Q: The target is a peroxiredoxin family protein from Myxococcus: MPQVSTPPQADLAPSLSLLDSLTETERPLLTPGRPTLLTFLRGTWCSSCQSFVQRLIPLHDTLSARGVDLVGVVCQGRHWVRSWLNLNPLPFPLLVDEQRAAAKAYDVYKALGLDGIHIARPATFLIDGEGRVIWRYIGDHKDDRPADEGLLAALERLP

The starting minibinder is: GHGDDEEEIEEEMEAALDRVEREFDDLFAEALEAGDKEEMARLFHKAEEKIDEVIEAFIRANQ

In silico complex, binder last:
């Protein structure tokens, strides 16, 4: 007989492959067996996104030490992103979602509000090695991103 | 109703931003082919200005 408490339902992250503009090959967003911190950025043209990326650079060492992959995604063209990365190299991939397939699958597309403060909703997901979303942060406006302490605290959800 | 108006506005803004994205991606492709990092940097500034202009125009038009 099942127990009285209802277990949490599985929250499976969509599994897609996106283009890496630097290598010109597609790679999966998630690697089986490895947790992923997956962050959706509105674009390299967005100053708040640029600031967040700069914060992620030093955190990458901590994530790598924990065996956590860091993956960024932008809904931009491949030549724009490749050009940006030539001038702004990152220690983690920034993948190209030209068709907005990943943004739609993760339900973070169309974050525009009429007051203009929600025109880019950044979103960050922590996904465990079995593909389950164990933490998420979906911002209400372009500057609404998790603090470093929040990101680090989320890592404690991993086994 | 009100929700329908917001969806229509979002679709129009998305279409406008898509056109800007395609235009600049073509320019970035040319700059990459030429290896012209100075042009890439100039294009970043122009693209950022254009994106902001489109967004501001939609905000003003729908206040």

How does it sit?

A: Two helices lie against the target. On the first, Asp25 hydrogen-bonds to the target's His79 and nearby backbone, Phe28 and Leu32 pack around His79, and Asp18 and Glu21 form salt bridges with the target's Arg100. On the second, Phe44 rests against the target's Trp80, Ser83, Trp84 and Leu87. Every structure and binding outcome here is computed, not measured.

Q: Each round builds on the best design so far, the reference. What happens to binding with E6R, E11A, A41I and I59L?

A: Predicted binding is roughly unchanged. Arg6 touches the target's Leu114 as Glu6 did, and position 11 stays off the interface. Ile41 gains packing on the target's Leu87, while Leu59 loosens from its Gly116. The starting design remains the reference.

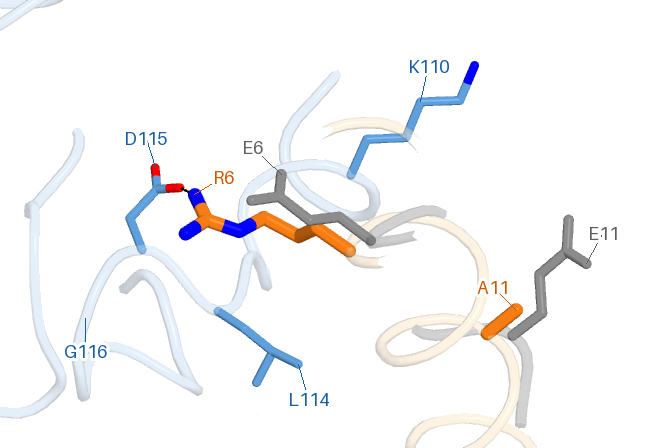
E6R and E11A near the target's Leu114 and Gly116, with old side chains gray, new ones orange and target residues blue. These views use one predicted model apiece and draw its polar contacts as dashes; only those that persist from model to model count as bonds in the text.

Q: Assess whether E6A, E11L, A29S and E48D damage binding.

A: They do; predicted binding suffers badly. Glu48 packed on the target's Trp45 and hydrogen-bonded to its Gln50, but the shorter Asp barely reaches Trp45. Ala6 loses the target's Leu114, and Asp25 loses its hydrogen bond to the target's His79 side chain. No single mutation can be blamed.

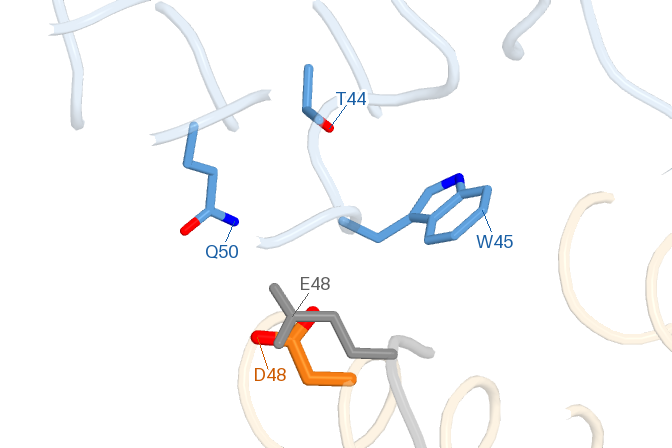
E48D beside the target's Trp45 and Gln50.

Q: Would the L32F variant outcompete the reference?

A: No, it is predicted to lose heavily. Leu32 packed on the target's His79, Arg82 and Ser83, whereas Phe lies against Arg82 and Asn86. Asp25's bond to His79 and Glu48's to the target's Gln50 both disappear, suggesting the ring is too bulky here.

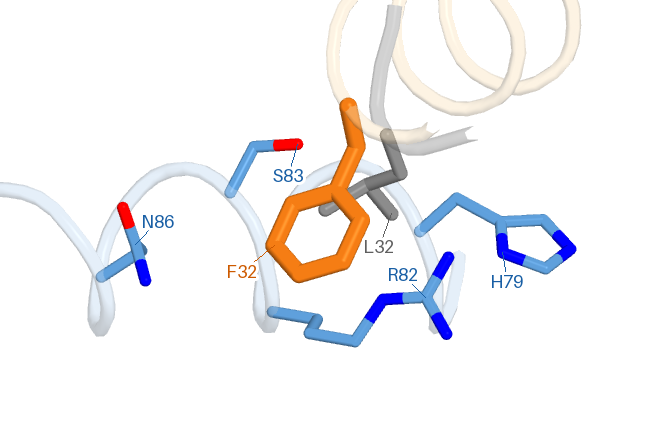
L32F among the target's His79, Arg82, Ser83 and Asn86.

Q: I'm deciding whether to order F44L. Does it bind better or worse?

A: Better, by prediction. Leu44 keeps the target's Trp84 and Leu87 but gives up Trp80 and Ser83. The binder's Met40 gains the target's Asn86, while a few other contacts lapse. The contacts don't readily explain the gain; perhaps a smaller nonpolar side chain fits more comfortably. This becomes the reference.

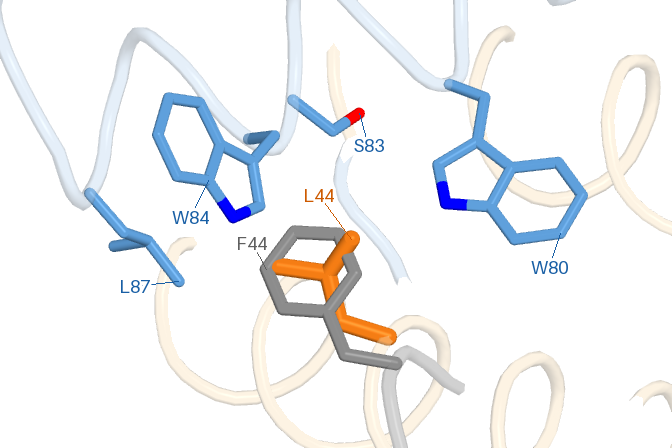
F44L against the target's Trp80, Ser83, Trp84 and Leu87.

Q: What happens with A29R, L32E, M40L and I59V?

A: Modelled binding gets weaker. Glu32 trades nonpolar packing for a salt bridge with the target's Arg82 and hydrogen bonds to its His79 and Ser83. However, Leu40 barely meets Ser83, and Asp25's bond to His79 goes. The new polar contacts seem not to cover the losses.

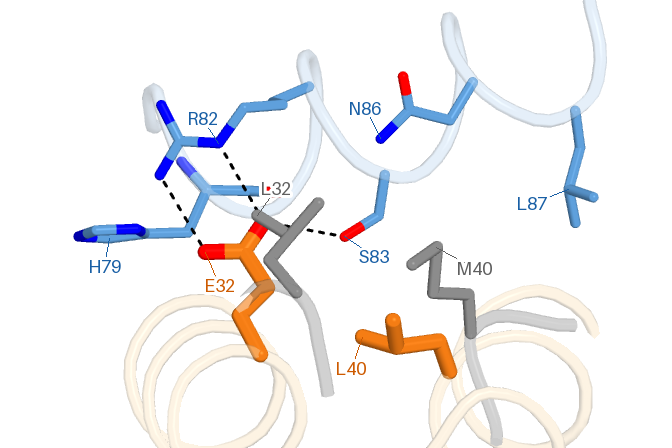
L32E and M40L near the target's His79, Arg82 and Ser83.

Q: Do E10Y, F28L, L32Q and I59F damage binding?

A: Yes, severely in the prediction. Leu28 lacks Phe28's contact with the target's Ser83, Tyr10 reaches the target's Gly116, and Phe59 has no steady partner. Gln32 hydrogen-bonds to the target's His79 while Asp25 loses its bond to that side chain, so the two may compete.

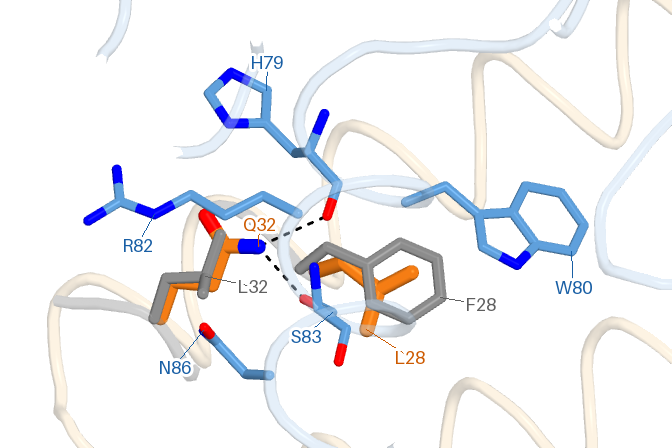
L32Q and F28L around the target's His79, Trp80 and Ser83.

Q: Would M40Q outcompete the reference?

A: Plausibly not; the predictions look evenly matched. Gln40 packs on the target's Ser83 as Met did, and replaces packing on its Asn86 with a hydrogen bond. This polar spot appears to accept either, and the reference keeps Met.

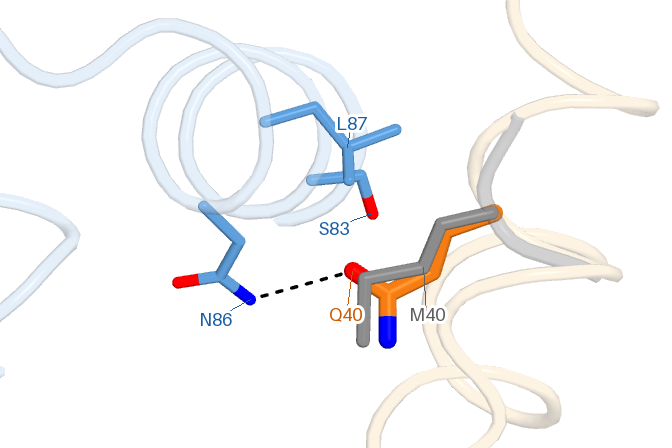
M40Q beside the target's Ser83 and Asn86.

Q: Is a variant with D26P, G35D, L44M and A47G a better or worse one to order?

A: Neither; expected binding is about the same. Positions 26 and 35 stay off the interface. Met44, nonpolar and flexible, keeps the target's Trp84 and Leu87 and adds Ser83, while Gly47 largely lets go of its Trp80. None is carried forward.

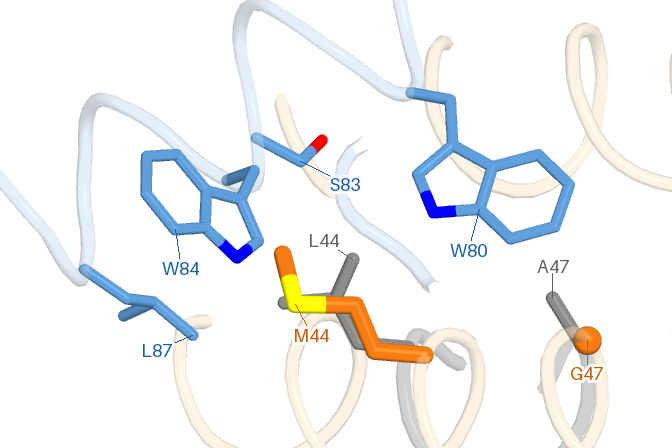
L44M and A47G near the target's Trp80, Trp84 and Leu87.

Q: What if we go with D18E, E21D, A29G and L32E?

A: Predicted binding weakens. Glu18 preserves the salt bridge to the target's Arg100, and Asp21 adds a bond to its Gly77 backbone. But Gly29 and Glu32 withdraw from the target's His79, and Asp25 again loses its bond there. Glu32 pairs with the target's Arg82, yet leaving His79 uncovered may cost more.

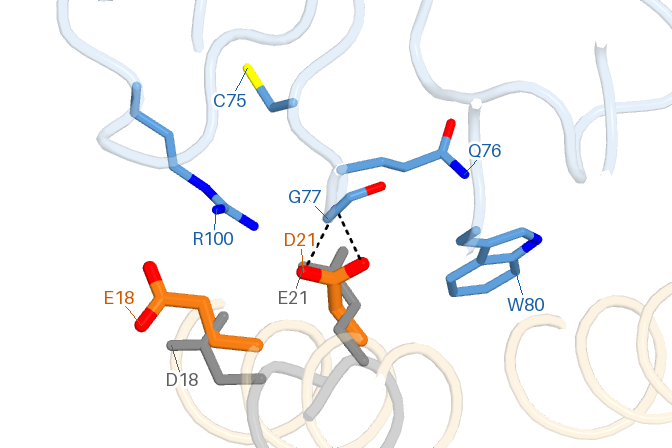
E21D and D18E near the target's Gly77, Trp80 and Arg100.

Q: Assess whether E10D, F24Y, K37R and M40Q harm binding.

A: They don't; predicted binding improves. Where Glu10 only grazed the target's Leu114, Asp10 packs on its Asp115 and bonds to the Gly116 backbone. Tyr24 restores packing on the target's Trp80. Arg37 keeps the target's Leu87 and adds a bond to the Asn86 backbone, while Gln40 bonds to Asn86 too. Elsewhere, Glu14 and Glu21 engage the target's Leu114 backbone and Arg42, respectively. M40Q alone was neutral, so the gain probably needs the others. All four enter the new reference.

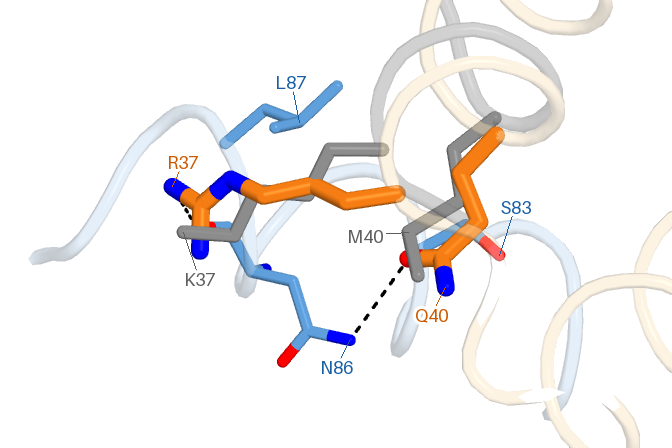
M40Q and K37R beside the target's Ser83, Asn86 and Leu87.

Q: Would E6R on its own outcompete that reference?

A: Probably not; they are level in the prediction. Glu6 had no steady contact, and Arg6 packs on the target's Ile117. This peripheral position seems indifferent to the charge reversal, and Glu stays.

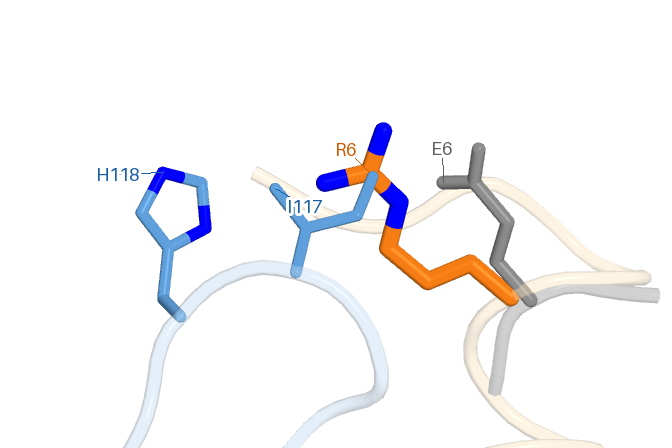
E6R near the target's Ile117 and His118.

Q: Before I order L44Y, does it bind better or worse?

A: Much worse, as modelled. Tyr44 leaves the target's Leu87, reaches Trp45 and hydrogen-bonds to Thr44, Gln50 and Trp84. Meanwhile, the binder's Asp10 and Glu14 lose their backbone bonds to the target's loop around Leu114. Since Leu also beat Phe, a ring here probably disturbs the wider fit.

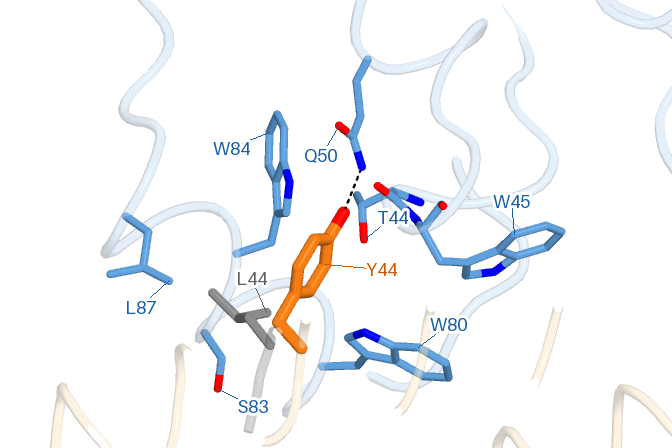
L44Y among the target's Thr44, Trp45, Gln50 and Trp84.

Q: What happens with M13L, E21A, D25L and Q40I?

A: Predicted binding falls sharply, and the binder shifts. Ala21 cannot keep Glu21's salt bridge to the target's Arg42 or its bond to Trp45. Leu25 still touches the target's His79 but cannot accept hydrogen bonds from it or the backbone. Leu13 and Ile40 add packing on the target's Ile117 and Leu87, apparently a poor trade.

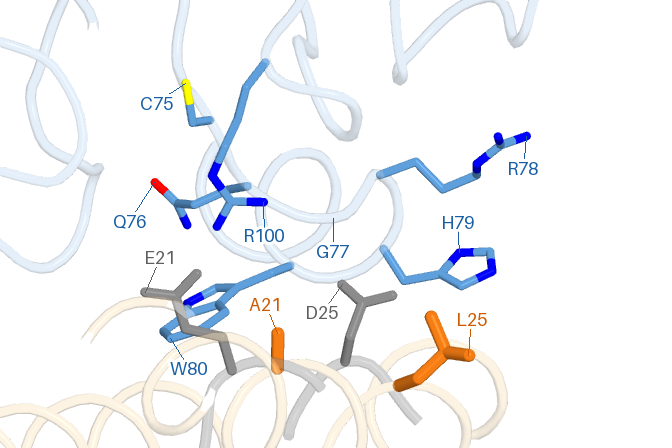
D25L and E21A near the target's Gly77, His79 and Trp80.

Q: Do L17I, E21W, D25H and Q40Y damage binding?

A: Yes, predicted binding suffers greatly. No reliable binding arrangement emerges, so new contacts can't be described. Losing both acids, Glu21 and Asp25, is again a plausible cause, though neither is changed alone.

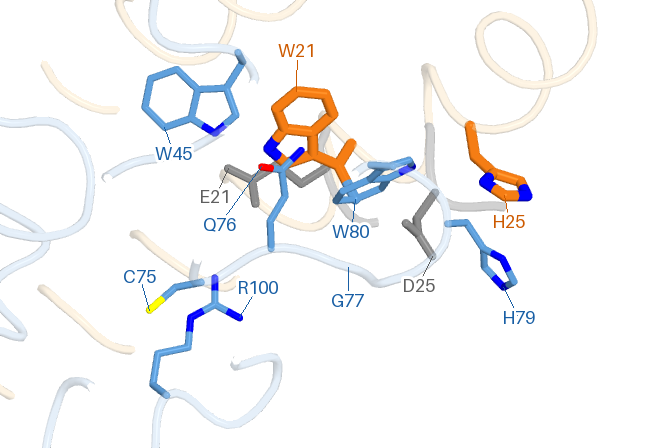
E21W and D25H with the target's Trp45, His79 and Trp80.

Q: Would A47G outcompete the reference?

A: Plausibly not; the predictions are about even. Ala47's methyl packs on the target's Trp80, which Gly hardly contacts, and Ile55 loses the target's Leu114. Those contacts seem dispensable, but Ala stays.

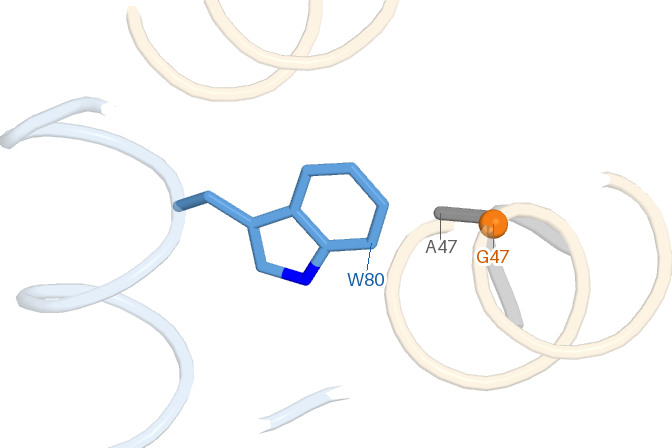
A47G beside the target's Trp80.

Q: I'm weighing an order with L17Y, R37V, L44R and I55V. Better or worse?

A: Worse; expected binding drops, and the binder repositions. Tyr17 and Val55 leave the target's Leu114 for its Ile117, with Tyr17 also bonding to Trp45. Val37 loses the target entirely, and Arg44 only brushes its Trp84 and Leu87, a nonpolar patch that probably suits a charge poorly.

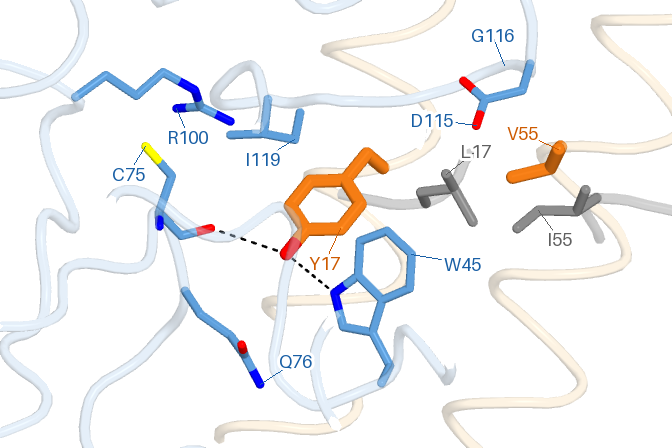
L17Y and I55V near the target's Trp45 and Ile119.

Q: Which design comes out best?

A: The one from round ten, carrying F44L, E10D, F24Y, K37R and M40Q. It is predicted to bind far better than the start, with a confidently modelled interface: GHGDDEEEIDEEMEAALDRVEREYDDLFAEALEAGDREEQARLLHKAEEKIDEVIEAFIRANQ

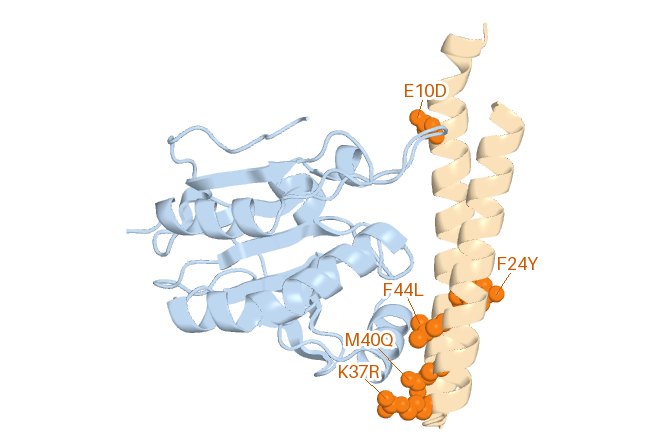
The final complex, target pale blue and binder pale orange, with side chains that differ from the start as orange spheres.

Q: So what does this target want from a binder?

A: The predictions favor Asp25 hydrogen-bonding to the target's His79 and adjacent backbone, with Phe28, Ala29 and Leu32 packed around it. They favor a medium-sized nonpolar residue at 44, such as Leu, against the target's Trp84 and Leu87. The best design also sets acids at 14, 18 and 21 against the target's Arg42, with Asp18 reaching Arg100 too, and Glu48 against its Trp45 and Gln50. Asp10, Tyr24, Arg37 and Gln40 help as a group, while positions 6 and 47 tolerate the single changes tried.

The predictions argue against rings at 32 or 44. Less certainly, because those mutations came in groups, they disfavor polar residues at 32, a charge at 44, and removing the acids at 21 and 25. New hydrogen bonds are no guarantee of improvement when existing ones are lost.